# Shaping a minibinder for sirohydrochlorin ferrochelatase

The surface this binder covers on sirohydrochlorin ferrochelatase, from Bacillales, consists mostly of loops and mixes charged, polar and hydrophobic side chains. Every structure and outcome described here is computed rather than measured.

Target sequence: MQAVLFVGHGSRIQEGNEQLKAFVEGAKEKIDVPIQETCFLELAAPSIIEGAEACIQKGADALAVVPVFLLEAGHIKNDIPAELEKVKQQYPNVFIQYGNPFGIEGKIFDVLLQRLQKRGYYQGQAADILLVGRGSSDKHAIADFYTIASRLAEKTQINVETAFLAAASPTFDEGLETVKHSRNDVVYVLPYLLFTGVLMQEMQRKINKMNQDTSASVVLCDFLGFDEQLMIILKKRVTETMNKPEYEIGGGHHV

Starting binder, 63 residues: MEEIIKLIKTEEDFEKIKKEVDEYLDKQNLDDEEFFEIYRALMERFKDNKEIQGKLLEYFFYN

Predicted structure:
């Protein structure tokens, strides 16, 4: 029997874990698969092993593992595969398929445009965008983020600067310093994040402090969050994953 | 709270800091501001180590 196992990262902030579960529950209603479970890589229950076991106990012999992540980085390439190896060792007769994250989909740009428009963006506006990512030590994840920024600049005809919360340069503070000297009337700070919790409050605090000293209006947009458009991408990833060959655990790197 | 912040600022060994912070967070019912105060102290302590800052962001926040 076919199962889908959705894998989130997990957070010490339970609100993030609850939001991910609620998002996945919405997607499950639109997916015609008999067994669907949600698990977390770390910091929340159930774990990947526990989620896989729950599927198997319900009669699954095929497991489509779908990461609920924006971009491909270390967790997608290494950490989730390591957990799937443990599942395969305990359940060698279970057919495991491993899917891709959200990646760079056209619907993501629809979400980004909606976030800008909600704060007053219109086509032809004299503005700048500061696109804020989490950051990564993985150079391919960083290159994907730059591709997103470039395509957003193409779609809006607006200069898009980038900044990162951690693990890459420039930092959010450095990115803010860059855009505070803009000669345009408005700068949109656009968080490319699924969940931020108290990070939104900190970004807003820094922006409020900077607005006291700048001629440009710097406006914080809503983050991506678990948007309905992302649910459409998630359904696409489930279908694609179920059409993949078995994931070759321990045999080499397959993308 | 003051003791864990002092440890974060003065201890050289990241693994010891992580262990002590984990134990503190498990034992305390922190509100969001107290939780974020610990996060800020850790990010400042490791401001010159982007790899550790990435790990701290993952540890505290989902993305």
């Amino acid at each position: 029997m076919q199962a889908v196992l959705f894998v989130g990262h997990g957070s010490r902030i339970q609100e993030g874990n609850e939001q991910l579960k609620a998002f996945v529950e919405g997607a499950k209603e639109k997916i015609d698969v008999p067994i669907q479970e949600t698990c977390f890589l770390e910091l929340a229950a159930p774990s990947i092993i526990e989620g896989a076991e729950a599927c198997i106990q319900k009669g699954a012999d095929a497991l489509a593992v779908v990461p609920v992540f924006l971009l491909e980085a270390g967790h997608i390439k290494n950490d989730i595969p390591a957990e799937l190896e443990k599942v395969k060792q305990q359940y060698p007769n279970v057919f495991i398929q491993y899917g891709n994250p959200f990646g760079i989909e056209g619907k993501i740009f629809d979400v980004l445009l909606q976030r800008l428009q909600k704060r007053g963006y219109y086509q032809g506006q004299a503005a700048d965008i500061l696109l804020v990512g989490r950051g990564s030590s993985d150079k391919h994840a960083i290159a994907d983020f730059y591709t997103i920024a470039s395509r957003l600049a193409e779609k809006t005809q607006i200069n898009v600067e980038t900044a990162f919360l951690a693990a890459a340069s420039p930092t959010f503070d450095e990115g803010l310093e860059t855009v505070k000297h803009s000669r345009n009337d408005v700068v949109y700070v656009l968080p490319y994040l699924l969940f931020t919790g108290v990070l939104m409050q900190e970004m807003q605090r820094k922006i409020n402090k900077m607005n006291q000293d700048t001629s440009a209006s710097v406006v914080l947009c809503d983050f991506l969050g678990f948007d309905e458009q992302l649910m459409i991408i998630l359904k696409k990833r489930v279908t694609e994953t179920m059409n993949k060959p078995e994931y070759e655990i321990g045999g080499g790197h397959h993308v | 709270m003051e003791e864990i912040i002092k440890l974060i600022k003065t201890e050289e060994d990241f693994e010891k800091i992580k262990k002590e912070v984990d134990e503190y967070l498990d034992k305390q019912n922190l509100d969001d501001e107290e939780f974020f105060e610990i996060y800020r102290a850790l990010m400042e302590r490791f401001k010159d180590n982007k790899e550790i800052q990435g790990k701290l962001l993952e540890y505290f926040f989902y993305n």

Each candidate is made from the best design so far, called the template, and compared with it. Changes are always in the binder, and because they come in groups, explanations are inferences.

## Candidate 1

The starting template has no reliable placement on the target. What do Phe36→Arg in helix 3, Leu57→Thr in helix 4 and Tyr62→Ser in the tail do?

Result: Predicted binding is reduced. The placement remains uncertain, so contacts cannot explain why.

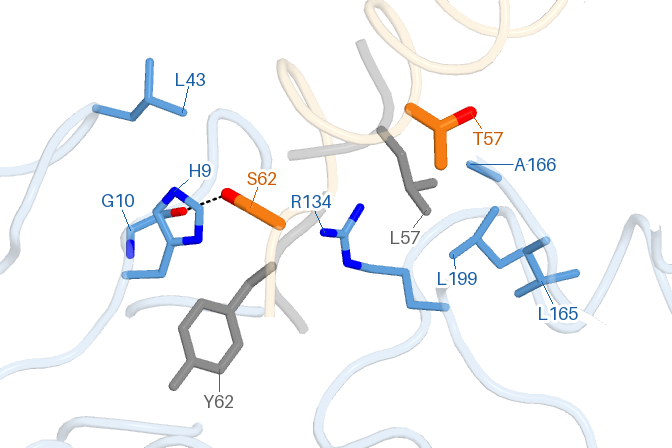
Tyr62→Ser and Leu57→Thr near target His9, Arg134 and Ala166, with old side chains gray, new ones orange and target residues blue. Dashes in these pictures mark polar contacts in a single prediction; the text goes by what most predictions agree on, which may be fewer bonds.

## Candidate 2

With no contacts yet defined, what follows from Asp22→Tyr in helix 2, Tyr59→Trp in helix 4 and Tyr62→Asn?

Result: Predicted affinity falls, again without a dependable pose to interpret.

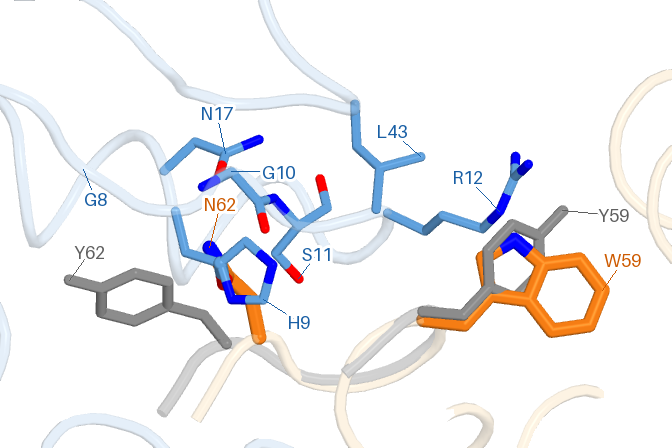
Tyr62→Asn and Tyr59→Trp near target His9, Arg12 and Leu43.

## Candidate 3

How does the same unplaced template respond to Tyr39→Asp and Met43→Glu in helix 3, plus Leu57→Phe?

Result: Predicted binding is reduced, and the binder's position stays unresolved.

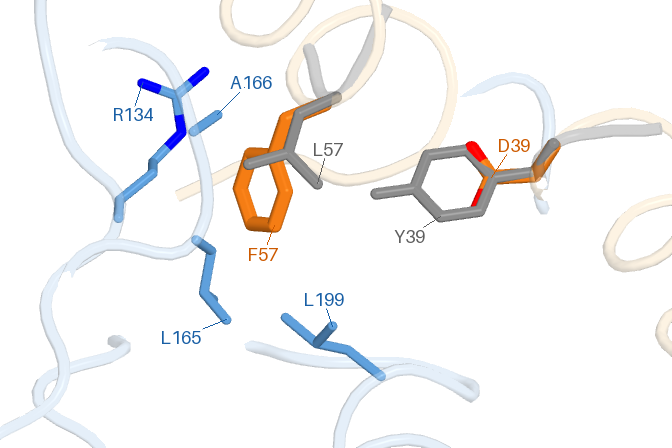
Leu57→Phe and Tyr39→Asp near target Arg134, Ala166 and Leu199.

## Candidate 4

What about Phe35→Lys in helix 3 and Gly54→Ser in helix 4, where neither old residue has an established partner?

Result: Predicted binding is improved, and this becomes the template. A pose emerges in which Lys35 hydrogen-bonds to the backbone of target Arg12 and rests against Ile13, while Ser54 grazes target Arg134, Ala166 and Ala167. Lysine may help by pairing a nonpolar stem with a hydrogen-bonding tip.

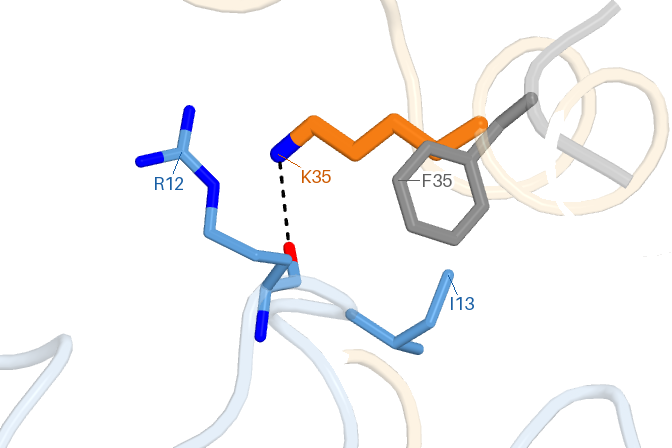
Phe35→Lys beside target Arg12 and Ile13.

## Candidate 5

Binder Asp26, in helix 2, forms a salt bridge with target Arg12. Phe60, ending helix 4, lies against target Arg12 and Ile13, and Tyr62 against target His9, Phe69, His75 and Arg134. What do Asp26→Glu, Phe60→Tyr and Tyr62→Met do?

Result: Predicted affinity falls. The pose becomes uncertain again, leaving no contacts to show which change is responsible.

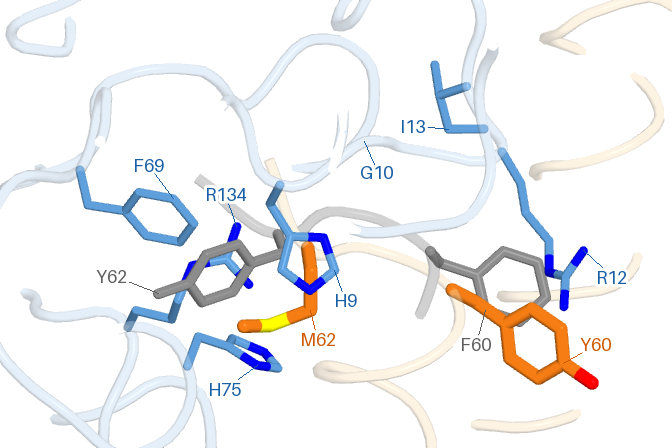
Tyr62→Met and Phe60→Tyr near target His9, Arg12, Ile13 and Phe69.

## Candidate 6

Binder Asp26 pairs with target Arg12, Leu57 meets target Arg134, Leu165 and Ala166, and the tail's Phe61 covers target Ile13, Val198 and Leu199. How do Asp26→Gln, Leu57→Tyr and Phe61→Val fare?

Result: Predicted binding is reduced. Tyr57 adds target Leu199, but Val61 keeps only that residue. The salt bridge disappears, as does binder Phe60's backbone hydrogen bond with target Ile13, and these losses probably outweigh the gain.

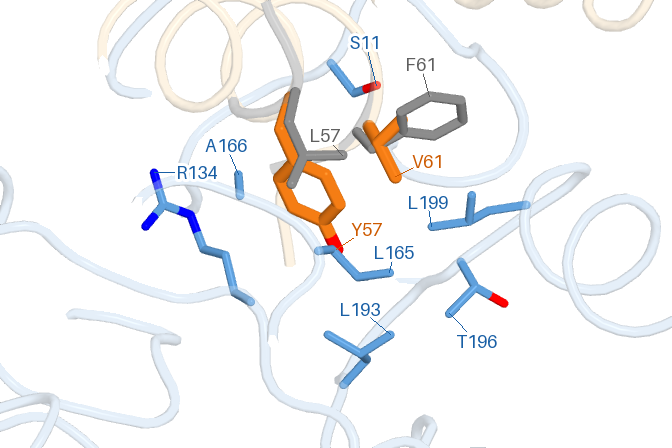
Leu57→Tyr and Phe61→Val near target Arg134, Ala166 and Leu199.

## Candidate 7

Binder Asp22 forms a salt bridge with target Arg12. In helix 3, Phe36 touches target Val198 and Glu202, and Arg40 sits near the target's like-charged Arg205. What comes of Asp22→Gln, Phe36→Asn and Arg40→Asn?

Result: Predicted affinity falls. Gln22 and Asn40 make no lasting contact, and Asn36 retains only target Val198. Any relief from repulsion seems too small to offset the lost salt bridge and aromatic packing.

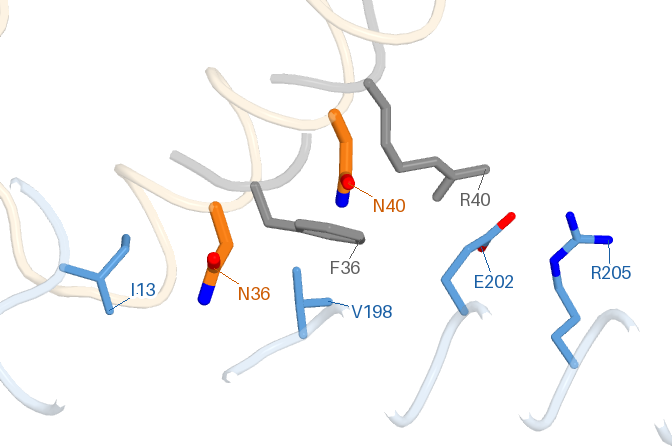
Phe36→Asn and Arg40→Asn near target Val198, Glu202 and Arg205.

## Candidate 8

In helix 4, Lys50 hydrogen-bonds to target Ser169 and Glu58 to target His75. Binder Phe61 covers target Ile13, Val198 and Leu199. What happens with Lys50→Phe, Glu58→Asp and Phe61→Ile?

Result: Predicted affinity rises, and all three changes carry forward. Phe50 lies along target Ala167, Ala168 and Ser169, while Ile61 retains target Leu199. Asp58 keeps its bond to target His75 and adds a salt bridge with Arg134 and a backbone hydrogen bond to His9. Binder Ser54 also bonds to Arg134. The shorter acid may fit this polar site more closely.

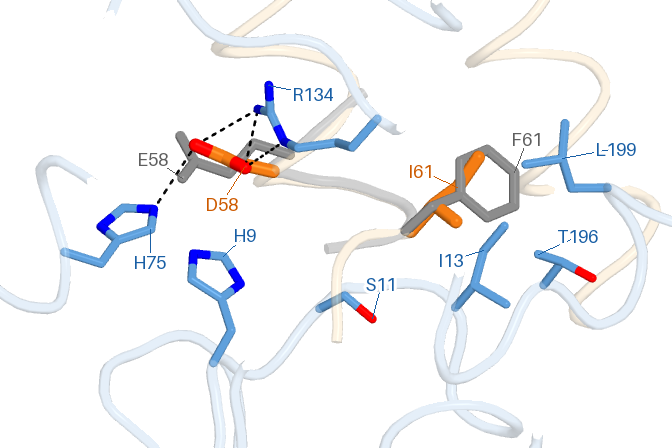
Glu58→Asp and Phe61→Ile near target His9, His75, Arg134 and Leu199.

## Candidate 9

Ala41, in helix 3, has no regular target partner. Binder Tyr59 bonds to target Arg12 and touches Leu43, while Phe60's backbone bonds to target Ser11 and Ile13. What do Ala41→Val, Tyr59→Gln and Phe60→Tyr bring?

Result: Predicted binding is improved, giving a new template. Val41 stays out of contact, Gln59 keeps the backbone bond with target Arg12, and Tyr60 leans on Arg12 and Ile13, losing the backbone bond to Ile13. Binder Ser54 switches its bonding from target Arg134 to Ser137. The added packing may help, although Tyr60 also appears in the unsuccessful candidate 5, so context likely matters.

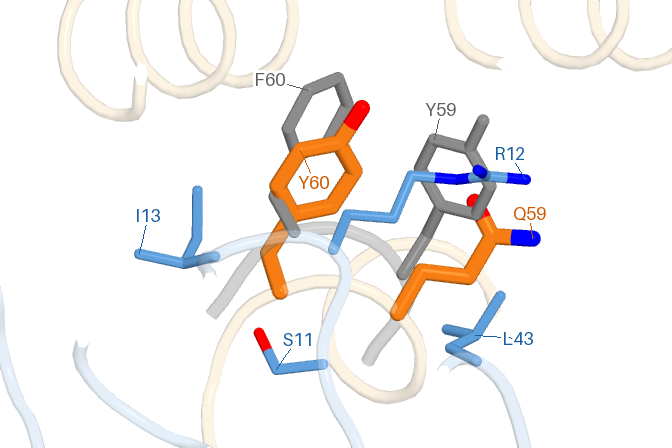
Tyr59→Gln and Phe60→Tyr near target Ser11, Arg12, Ile13 and Leu43.

## Candidate 10

Thr10, in helix 1, makes no lasting target contact, and binder Tyr39 only brushes target Leu199. What is the effect of Thr10→Gln and Tyr39→Phe?

Result: Predicted binding is essentially unchanged, and the template stays. Neither new residue engages the target, which may explain why, despite some rearranged contacts elsewhere.

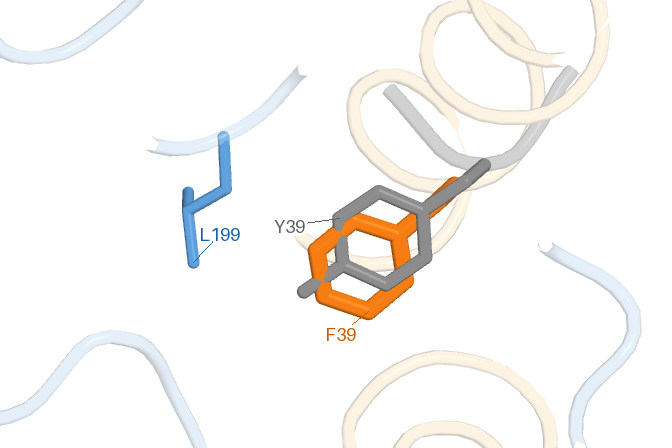
Tyr39→Phe near target Leu199.

## Candidate 11

Leu25, in helix 2, rests on target Arg12, and binder Arg40 now forms a salt bridge with target Glu202. Binder Tyr62 nestles among target residues including His9, Leu20, Phe195 and Phe226, hydrogen-bonding to Gly10 and Asn17. How do Leu25→Asp, Arg40→Leu and Tyr62→Leu fare?

Result: Predicted affinity holds about level, so the template is kept. Asp25 disengages, and binder positions 26 and 40 lose their salt bridges. Leu62 lacks tyrosine's hydrogen bonds but touches target Gly16, Leu194, Phe195 and Phe226. New bonds from its backbone and from binder Asn63 to target Arg134 may compensate.

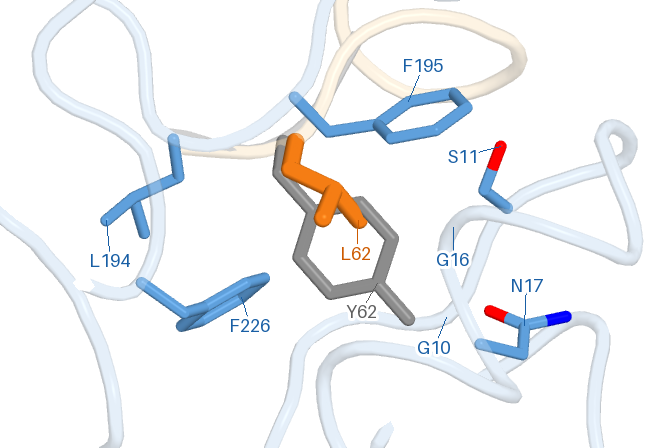
Tyr62→Leu near target Gly10, Asn17, Phe195 and Phe226.

## Candidate 12

Binder Leu25 touches target Arg12, whereas Glu12 in a binder loop and Lys27 in helix 2 have no regular partners. What do Glu12→Asp, Leu25→Asp and Lys27→Glu do?

Result: Predicted binding is reduced. Binder positions 25 and 26 release target Arg12, and Asn63 leaves target Phe69. Candidate 11 tolerates the same Arg12 losses, so they are at most a partial explanation.

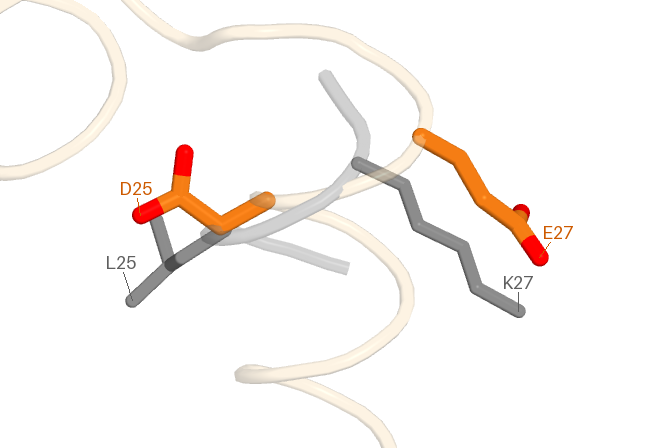
Leu25→Asp and Lys27→Glu, with the old binder overlaid on the new pose and no target residue near enough to draw.

## Candidate 13

Binder Thr10 is off the interface, while Tyr62 bonds to target Gly10 and Asn17. What follows from Thr10→Gln with Tyr62→Leu?

Result: Predicted affinity falls sharply. Leu62 makes backbone bonds with target Leu194 and Phe195 instead, and binder Met43 and Gln53 lose target Ala166 and Ala167, respectively. Since candidate 10 tolerates Gln10, suspicion falls on Leu62, here without the changes that accompany it in candidate 11.

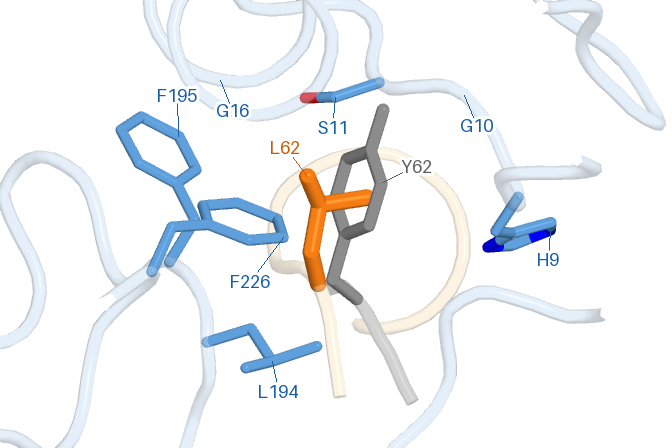
Tyr62→Leu near target Gly10, Leu194 and Phe195.

## Candidate 14

Asp32, in helix 3, bonds to the backbone of target Gln14 and Glu15. Binder Leu57 touches target Arg134, Gly135 and Ala166, and the terminal Asn63 bonds through its backbone to target His9 and Leu70. What about Asp32→Phe, Leu57→Phe and Asn63→Val?

Result: Predicted binding is greatly reduced. The pose shifts, with Phe32 reaching target Val198, Phe57 meeting Leu165 and Val63 meeting Phe195. Hydrogen bonds from binder positions 32, 35, 53 and 63 vanish, and hydrophobic contact apparently cannot replace them.

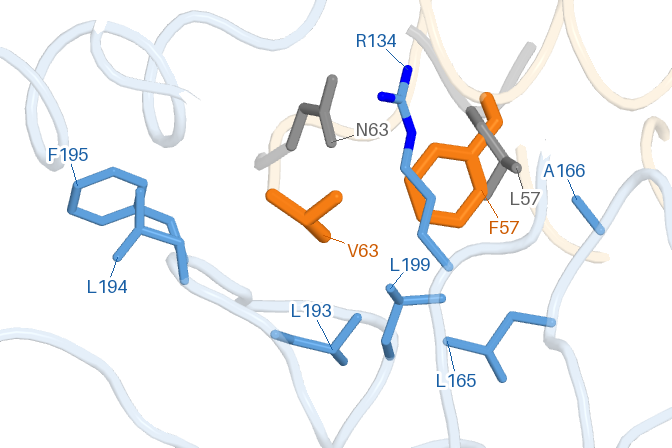
Asn63→Val and Leu57→Phe near target Arg134, Leu165 and Phe195, with the old binder overlaid on the new pose.

## Candidate 15

Glu33, in helix 3, skims target Val198, and binder Tyr62 occupies its pocket by target Gly10 and Asn17. How does Glu33→Leu with Tyr62→Leu perform?

Result: There is a large fall in predicted affinity. Leu33 still only skims Val198, and Leu62 sits as in candidate 13. This again suggests that losing the tyrosine is costly unless something compensates.

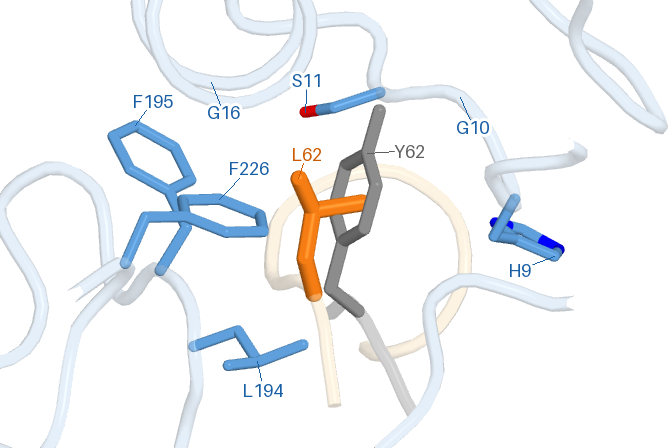
Tyr62→Leu near target Ser11, Gly16, Phe195 and Phe226.

## Candidate 16

Binder Asp58 engages target His9, His75 and Arg134, Gln59 touches target Leu43, and Tyr60 lies against target Arg12 and Ile13. What do Asp58→Ser, Gln59→Trp and Tyr60→Ile do?

Result: Predicted binding is much reduced. Ser58 makes only glancing contacts, Trp59 loses Leu43 and Ile60 loses Arg12. Removing the aspartate's salt bridge and hydrogen bonds is a plausible contributor.

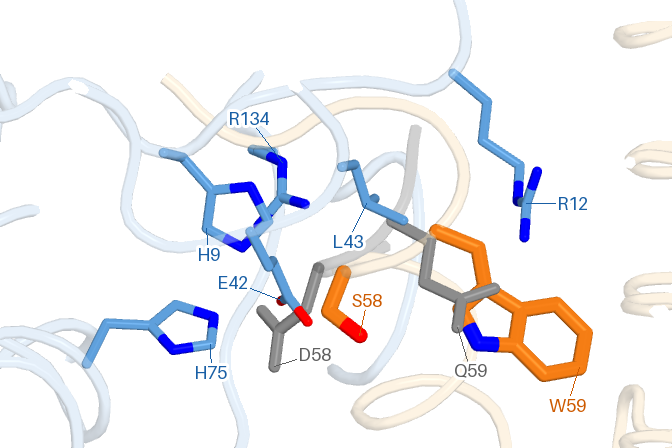
Asp58→Ser and Gln59→Trp near target His9, Leu43, His75 and Arg134.

## What does this target want from a binder?

Candidate 9 is the best overall, with predicted binding far better than the start's. It carries Phe35→Lys, Ala41→Val, Lys50→Phe, Gly54→Ser, Glu58→Asp, Tyr59→Gln, Phe60→Tyr and Phe61→Ile.

Final sequence: MEEIIKLIKTEEDFEKIKKEVDEYLDKQNLDDEEKFEIYRVLMERFKDNFEIQSKLLDQYIYN

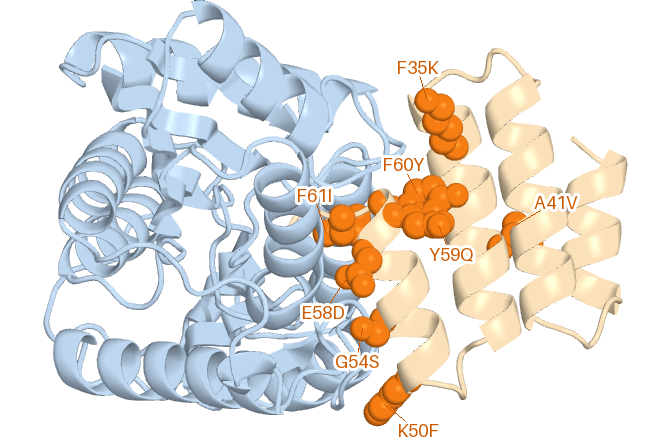
The final complex, with the target pale blue, the binder pale orange and side chains that differ from the start as orange spheres.

The predictions favor an interface centered on binder helix 4 and the tail. It has a short acid at 58 for target His75 and Arg134, an aromatic ring at 60 against target Arg12 and Ile13, and tyrosine at 62 for both packing and hydrogen bonds. Nonpolar Phe50, Leu57 and Ile61 and polar Ser54, Gln59 and Asn63 complete this stretch.

Elsewhere, they favor binder acids at 22 and 26 facing target Arg12, Asp32 and Lys35 bonding to the nearby target backbone, and Phe36 over target Val198 and Leu199.

They generally disfavor replacing Tyr62, removing those acids or putting an aromatic ring at 57, though none of these changes is tested alone.